# Nanobody mutations at the helix and strand face of S-adenosylmethionine decarboxylase

The surface covered by this nanobody (VHH) consisted mainly of a helix and a neighbouring strand of bacterial S-adenosylmethionine decarboxylase proenzyme, with hydrophobic side chains lying among charged and polar ones. All structures and binding outcomes here were predictions drawn from modelled interfaces, not measurements.

Target sequence: MGSTETYGDHFLVDLHGCDASVIGSVEPTQEALLAAAKRCGSTIIKYFFHQFSPTGVSGVILIAESHFSVHTWPENNFVAVDIYTSGEVMKPDIAIAFLQDAFNAQRVEVFRVTRGQIEAGAVQDDE

Starting nanobody: QVQLQESGGGLVQPGGSLRLSCAASGTTLRSNFVGWYRQAPGKERELVASILVGDLISYAESVEGRFTISRDNVKNTLYLQMNSLKPEDTAMYYCRDFSYNSWGQGTQVTVSS

Predicted starting complex, target first:
């Protein structure tokens, strides 16, 4: 199957059974997200991470191709990550694998959403 | 419970080929994030090839062009076709189902004359 021209893919990543002590604190969460972004081949422009009280983190990383974002629910051992790539150079599987290990996630679900479709007779496949 | 069983490893000469298989039970690999890792003596495990949902395939630079990952959804089996093998490909190879954080026991690949 050939690829359809798009403005990129959004990977919605749900990580379950995560280590609450890691995902509850901004420093290790930020470190993990930045490392994941670097490992998958993205170029980081800016980032911001916020520590919630009493626990929990939200963060965004602006990359040359688009972004990463994260929100954690330590009380439910859960992390939601988006990875938006326009990109041919980024390897989102590398980032997801890294985050799974960093957060010690026991289960990962990944959803792929294609952004923008160029309508010139192209057929969209679910493959 | 997810169980993964690798097979197909062995001794092969440089330039040779092997096909690794990873049979899965307790899960359906069709939509899972899955991949192959390897671990050479004294080295950390490294991700060699993976299939992300939507059939996005990725390879480590060291194997790109020589290895091919594939999945047979009828047999519920993940494969790694390894061509043009080199001594540095010698390692224990592991199948991983990231979706359930499950690992196989490994199959040894040894590339030597």
């Amino acid at each position: 199957m050939g690829s359809t021209e798009t403005y990129g893919d959004h990977f919605l990543v749900d990580l379950h059974g995560c280590d609450a002590s890691v995902i509850g604190s901004v420093e290790p969460t930020q470190e993990a997200l930045l490392a994941a972004a670097k490992r998958c081949g993205s170029t980081i422009i800016k980032y911001f991470f916020h520590q919630f009280s009493p626990t929990g983190v939200s963060g965004v990383i602006l990359i040359a191709e688009s972004h990463f974002s994260v929100h954690t629910w330590p009380e439910n051992n859960f992390v939601a990550v988006d990875i938006y790539t326009s990109g041919e150079v980024m390897k989102p599987d590398i980032a997801i694998a890294f985050l799974q290990d960093a957060f010690n996630a026991q289960r990962v679900e990944v959803f792929r959403v294609t952004r923008g479709q160029i309508e010139a007779g192209a057929v969209q496949d679910d493959e | 419970q997810v169980q993964l069983q690798e097979s197909g490893g062995g001794l092969v000469q440089p330039g040779g080929s092997l096909r690794l298989s990873c049979a899965a039970s307790g899960t359906t690999l069709r939509s899972n994030f899955v991949g192959w890792y390897r671990q050479a003596p004294g080295k950390e495990r490294e991700l060699v090839a993976s299939i992300l949902v939507g059939d996005l395939i990725s390879y480590a630079e060291s194997v790109e062009g020589r290895f091919t990952i594939s999945r047979d959804n009828v047999k519920n089996t993940l494969y790694l076709q390894m061509n043009s093998l080199k001594p540095e490909d010698t390692a224990m190879y592991y199948c991983r189902d990231f979706s359930y954080n499950s690992w196989g026991q490994g199959t040894q690949v040894t590339v030597s004359s």

Numbering is sequential along each chain, without an antibody scheme. Each candidate was built from and compared with the template, the best design up to that point. Mutated positions always belong to the nanobody, and the residues they contact belong to the target.

## F98N

In CDR3, F98 rested against target A97 and hydrogen-bonded through its backbone to Q100. What F98N did, basically, was boost predicted binding, and it became the template.

Asparagine gave up A97 but kept the backbone bond and added a side-chain hydrogen bond to Q100, probably a better match for that polar residue. Elsewhere, nanobody E64 formed a salt bridge with target K91, and nanobody N101 moved its hydrogen bond from the target's A105 backbone to Q106.

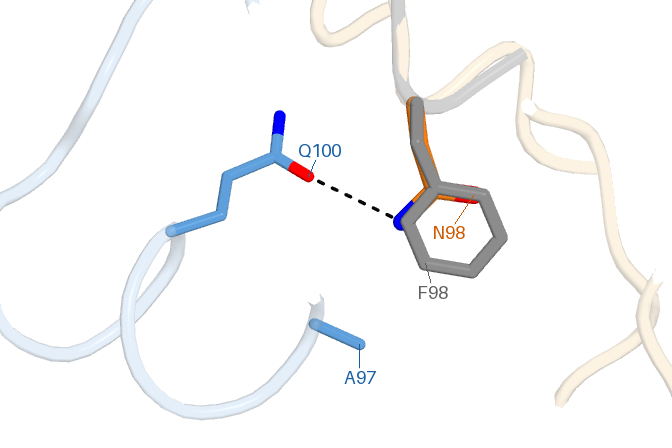
F98N beside target A97 and Q100, with the old side chain gray, the new one orange and target residues blue. Dashes in these pictures mark polar contacts in a single prediction; the text counts only contacts that most of the models share.

## S58L+N98Y+Y100W+N101L

S58 in CDR2 hydrogen-bonded to target D93. In CDR3, N98 bonded to Q100, Y100 lay against R107, and N101 bonded to Q106. Together, the mutations badly hurt predicted binding.

L58 met P92 and D93, Y98 met A97 and Q100, and L101 met Q100 and Q106, while W100 left R107. New backbone bonds formed to target V108 and Q106, but apparently could not offset the lost side-chain hydrogen bonds.

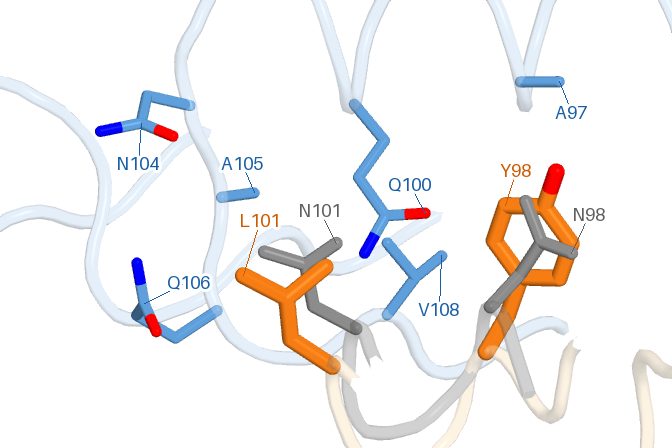
N101L and N98Y near target A97, Q100, Q106 and V108.

## F33R+V53Y+Y59T+N98R

F33 in CDR1 covered target D93, I96 and A97, and V53 in CDR2 touched V110 and R112. The Y59 backbone bonded to K91, and N98 to Q100. This candidate came out as a far looser predicted binder than the template.

No reliable pose emerged. Putting a charge against hydrophobic I96 and A97 may have been costly, but no mutation could be singled out.

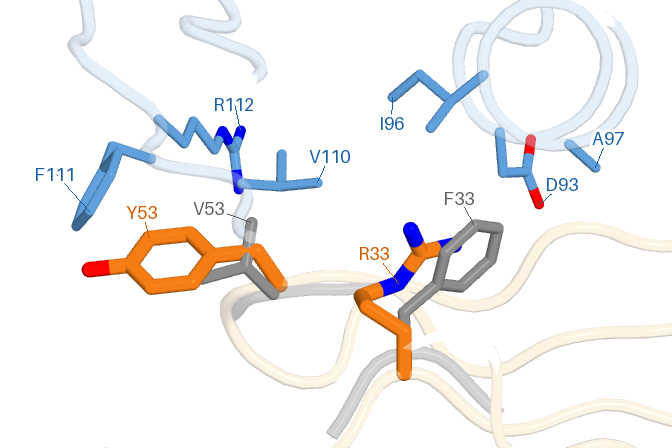
F33R and V53Y laid onto the earlier design's pose, near target D93, I96, A97, V110 and R112.

## N101W

N101 lay against target Q106 and hydrogen-bonded to it. Set against the template, the N101W variant was a much weaker predicted binder.

Tryptophan touched N104 and Q106 without the hydrogen bond, and nanobody Y100 lost target R107. The large ring probably fitted poorly on this polar patch and disturbed its neighbour.

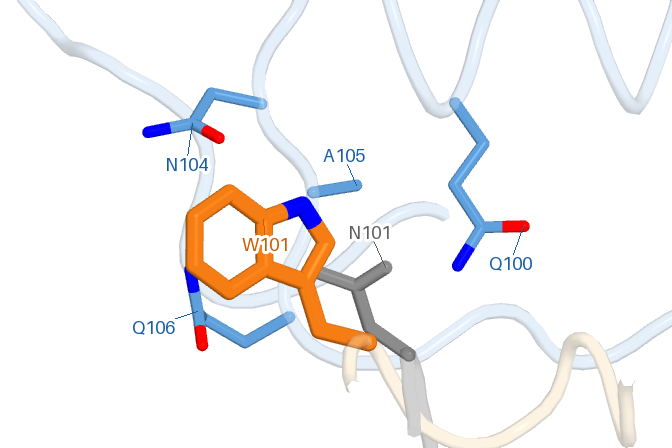
N101W near target Q100, N104, A105 and Q106.

## R30S+S58A

R30 in CDR1 had no lasting target contact, while S58 hydrogen-bonded to target D93. Predicted binding was enhanced in this mutant, which became the template.

S30 also stayed clear of the target, and A58 simply rested against D93. The serine's hydrogen bond was evidently dispensable here, although the contacts did not explain the gain or show which mutation supplied it.

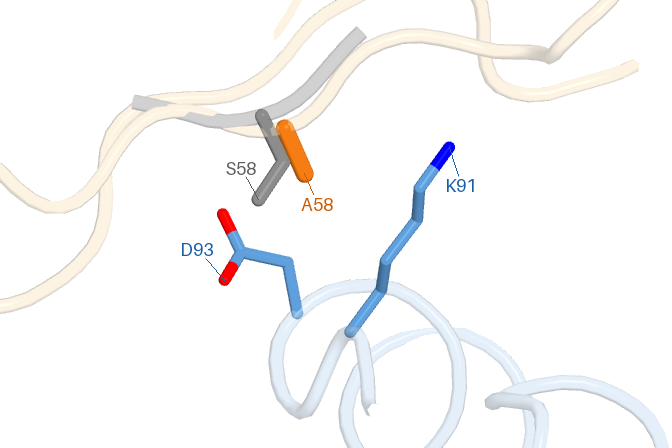
S58A beside target K91 and D93.

## V53R+G54R

V53 nestled against target F11, V110 and R112, and G54 just grazed R112. V53R+G54R sharply weakened predicted binding.

R53 touched V110 and bonded to its backbone but lost F11 and R112. R54 found no stable partner, and nanobody L52 lost target P92. Added positive charge near target R112 was a plausible cause, as was poorer hydrophobic packing.

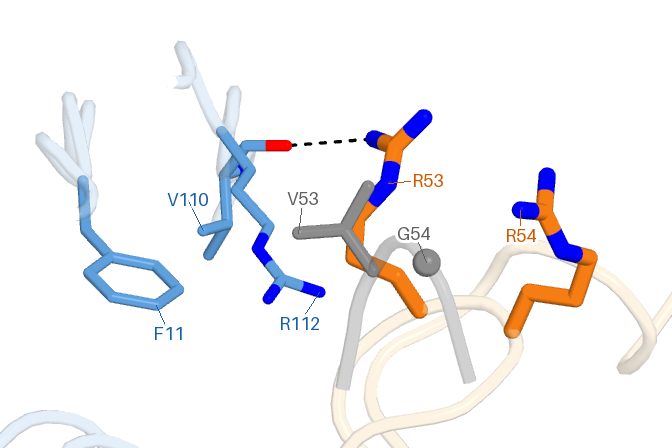
V53R and G54R near target F11, V110 and R112.

## L52I+I57M

L52 in CDR2 reached target F11, P92, D93, I96 and V110, whereas I57 only brushed D93. The pair's effect was to reduce predicted binding.

M57 remained peripheral, but I52 retained only F11 and D93, and nanobody V53 and L56 also lost contacts. Isoleucine branches closer to the backbone than leucine and probably filled this hydrophobic patch less well.

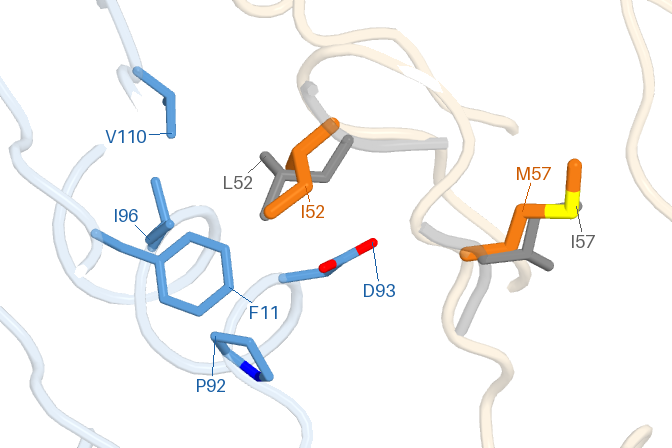
L52I and I57M near target F11, P92, D93, I96 and V110.

## G54R+N98F+S99W+Y100D

G54 skimmed target R112, N98 bonded to Q100, S99 paired backbone to backbone with V108, and Y100 lay on R107. This combination did severe harm to predicted binding.

R54 again found no partner, and F98 regained A97 at the expense of the side-chain bond to Q100. W99 leaned on R107 and E109 without the V108 pairing. D100 lost R107 despite their opposite charges. CDR3 seemed to have lost its fit along the strand, and CDR2 shed contacts too.

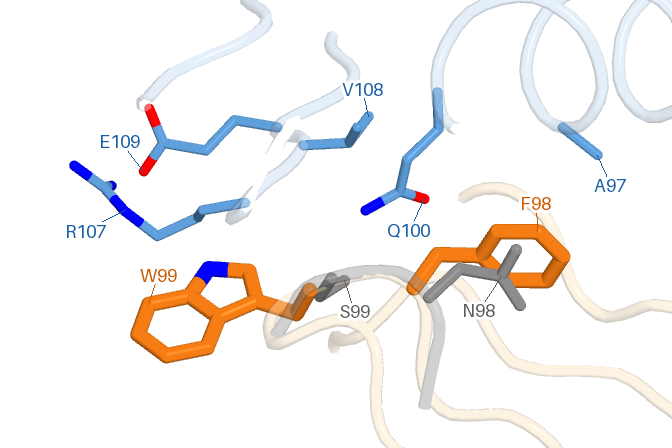
N98F and S99W near target A97, Q100, R107, V108 and E109.

## S50T+Y100W

S50 in CDR2 hydrogen-bonded to target D93, and Y100 lay against R107. In the model, this candidate bound about on par with the template, which was retained.

T50 kept the hydrogen bond and W100 stayed on R107, with small packing gains and losses elsewhere. Preserving the hydroxyl and the aromatic face probably made these substitutions tolerable.

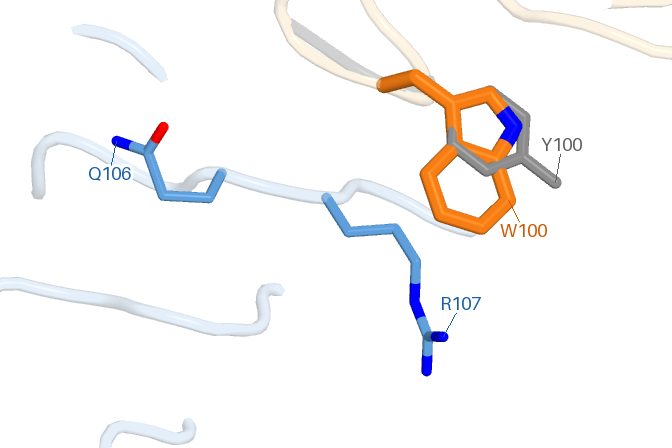
Y100W beside target Q106 and R107.

## R96H+S99D

R96 in CDR3 formed a salt bridge with target D101, and the S99 backbone paired with V108. Compared with the template, the variant was a far weaker predicted binder.

D99 kept the pairing, but H96 lost the bridge and scarcely reached Q100. Histidine is shorter than arginine and mostly neutral, making the broken bridge a likely cause, though the new charge at position 99 could have contributed.

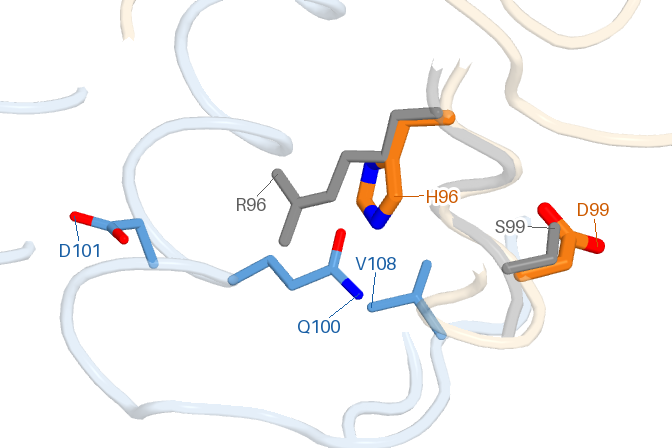
S99D and R96H near target Q100, D101 and V108.

## S31N+I51Y+G54D+L56K

S31 in CDR1 had no regular target contact. In CDR2, I51 brushed target D93, G54 brushed R112, and L56 lay against F11 and P92. The mutant showed enhanced predicted binding and became the template.

K56 preserved leucine's contacts and added a salt bridge to D93, as lysine's long hydrocarbon stem and charged tip allow. N31, Y51 and D54 had little or no contact, although D54 may have complemented nearby R112. Nanobody E44 gained a salt bridge with target R39, while nanobody N101 lost its hydrogen bond to Q106. K56 was a plausible contributor but was not tested alone.

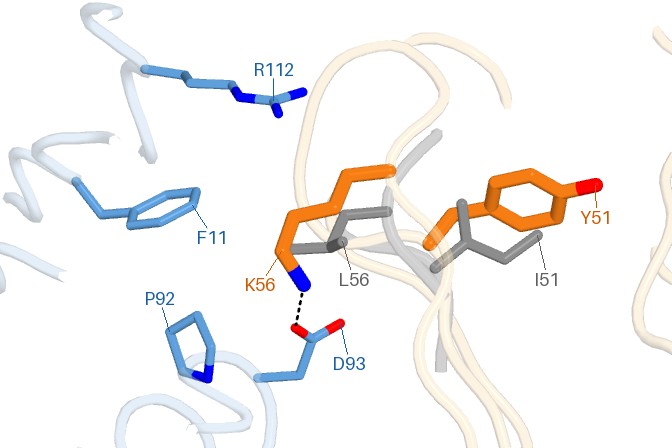
L56K and I51Y near target F11, P92, D93 and R112.

## S50L+N101W

S50 hydrogen-bonded to target D93, and N101 rested on Q106. S50L+N101W greatly weakened predicted binding.

The model found no dependable pose. Leucine removed the hydroxyl that threonine had preserved, but N101W had already been very damaging alone, so the cost of S50L remained unknown.

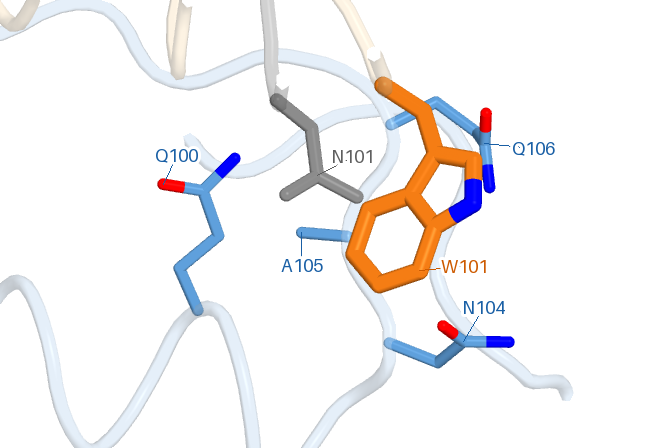
N101W with target Q100, N104, A105 and Q106.

## D54V+K56S

D54 sat at the edge of target R112, while K56 touched F11 and P92 and bridged to D93. What this pair did was lower predicted binding.

V54 made no consistent contact, and S56 only skimmed F11, D93 and R112. Serine was presumably too short to replace lysine's packing and could not form its salt bridge. Removing the acid near R112 may also have mattered.

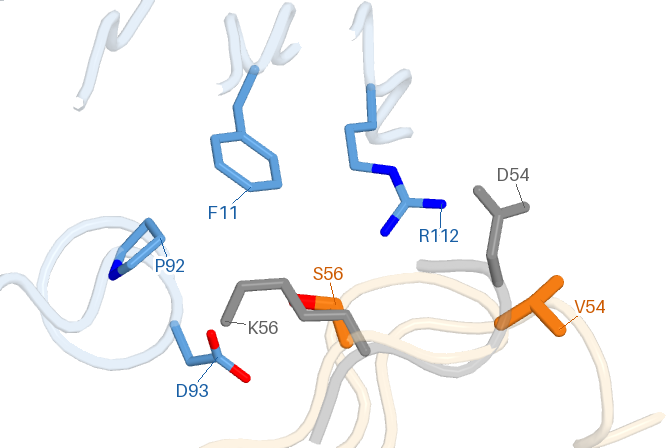
K56S and D54V near target F11, P92, D93 and R112.

## Y59K+R96H

The Y59 backbone hydrogen-bonded to target K91, and R96 bridged to D101. These mutations hurt predicted binding severely.

No trustworthy pose was obtained. The result fitted the earlier suspicion that R96 mattered, although a lysine near target K91 might also have been repelled.

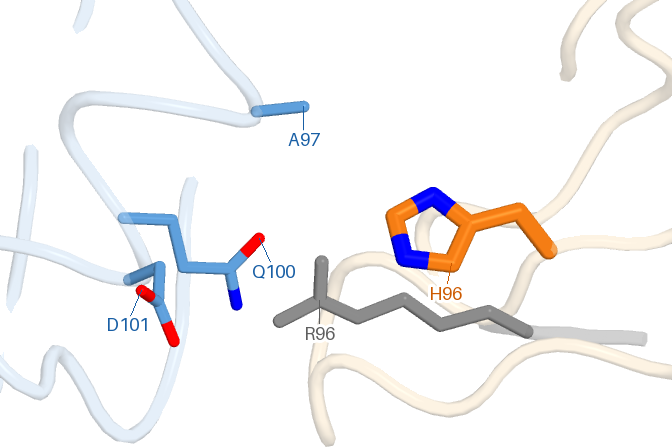
R96H with target A97, Q100 and D101.

## D54R+K56N+N98F+S99W

D54 bordered target R112, and K56 engaged F11, P92 and D93. N98 and S99 hydrogen-bonded to Q100 and V108, respectively. The candidate was predicted to bind far more loosely than the template.

It lacked a convincing pose. Both CDR2 and CDR3 had lost side chains suited to polar partners, and their separate effects could not be distinguished.

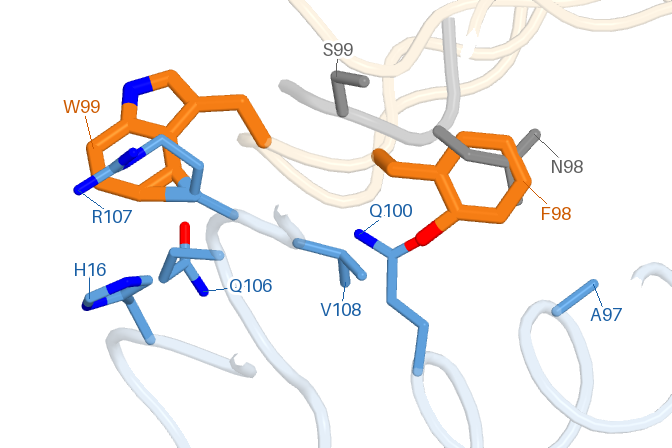
N98F and S99W with target A97, Q100, R107 and V108.

## L52Y+V53Y

L52 touched target F11, P92, D93, I96 and V110, and V53 touched F11, V110 and R112. Next to the template, this variant was a weaker predicted binder.

Y52 lost I96 and V110, and Y53 exchanged F11 for F111. Nanobody K56 lost its D93 bridge and ended up near the like-charged target R112. The rings probably displaced the loop from its snug fit.

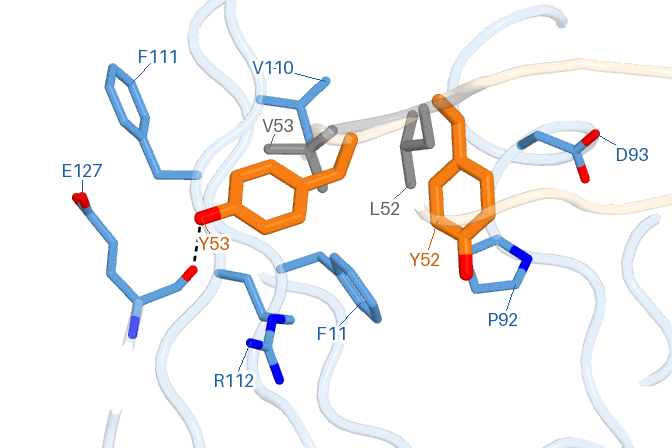
L52Y and V53Y near target F11, P92, D93, V110, F111 and R112.

## F33V

F33 lay across target D93, I96 and A97. In the F33V mutant, predicted binding was greatly diminished.

Valine lost those contacts and touched V110 instead, while nanobody K56 lost both P92 and its bridge to D93. The phenyl ring appeared to provide reach across the helix that a smaller hydrophobic group could not.

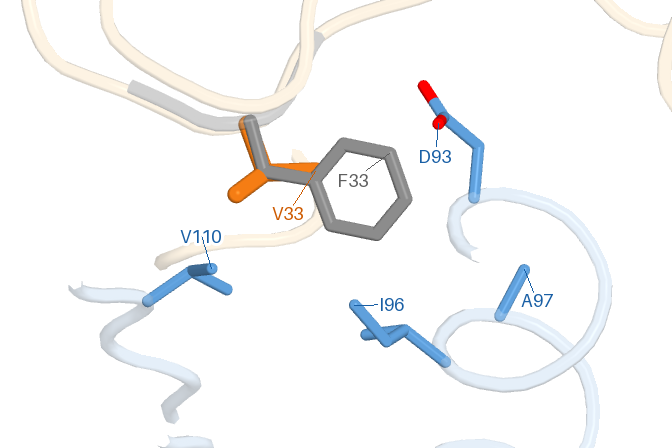
F33V near target D93, I96, A97 and V110.

## S99F

S99 paired with target V108 through their backbones. S99F weakened predicted binding by a large margin.

No pose could be assigned with confidence. A bulky ring may have obstructed the close approach this pairing needs, consistent with its loss in the earlier posed model containing W99 and its survival with D99.

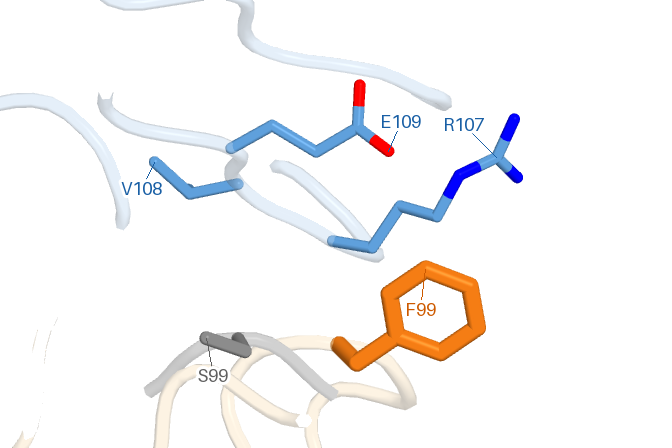
S99F with target R107, V108 and E109.

## Final design

The best design was the template produced by S31N+I51Y+G54D+L56K, which also carried F98N and R30S+S58A. Its modelled interface was confident, and its predicted binding was far better than the starting nanobody's.

Final nanobody: QVQLQESGGGLVQPGGSLRLSCAASGTTLSNNFVGWYRQAPGKERELVASYLVDDKIAYAESVEGRFTISRDNVKNTLYLQMNSLKPEDTAMYYCRDNSYNSWGQGTQVTVSS

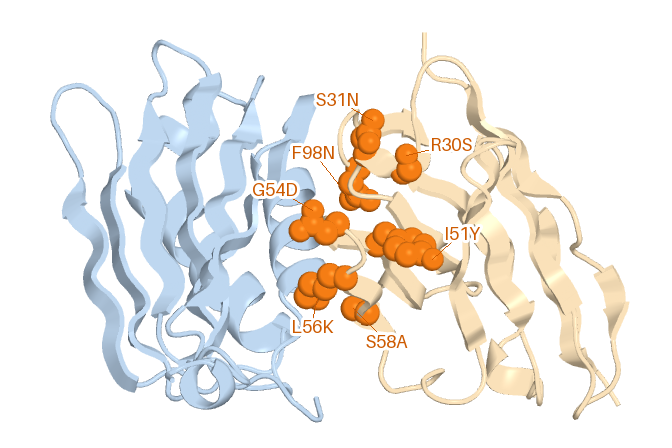
The whole final complex, with the target pale blue, the binder pale orange and side chains that differ from the start as orange spheres.

## What the predictions favored

The target's hydrophobic patch of F11, P92, I96, A97 and V110 favored closely matched shapes: phenylalanine at nanobody position 33, leucine at 52 and valine at 53. Target D93 was best served by a small hydroxyl side chain at 50, lysine at 56 and alanine at 58, although these preferences came from combined mutations.

In CDR3, the predictions favored arginine at 96 for target D101, asparagine at 98 for Q100, serine at 99 for backbone pairing with V108, an aromatic at 100 for R107, and asparagine at 101 beside Q106. Framework E44 and E64 added salt bridges to target R39 and K91.

The clearest things to avoid were shrinking nanobody F33 and placing large rings at 99 or 101, each very costly alone in the models. Combined mutations also argued against replacing R96, shortening K56, reshaping positions 52 and 53, or adding arginine near target R112.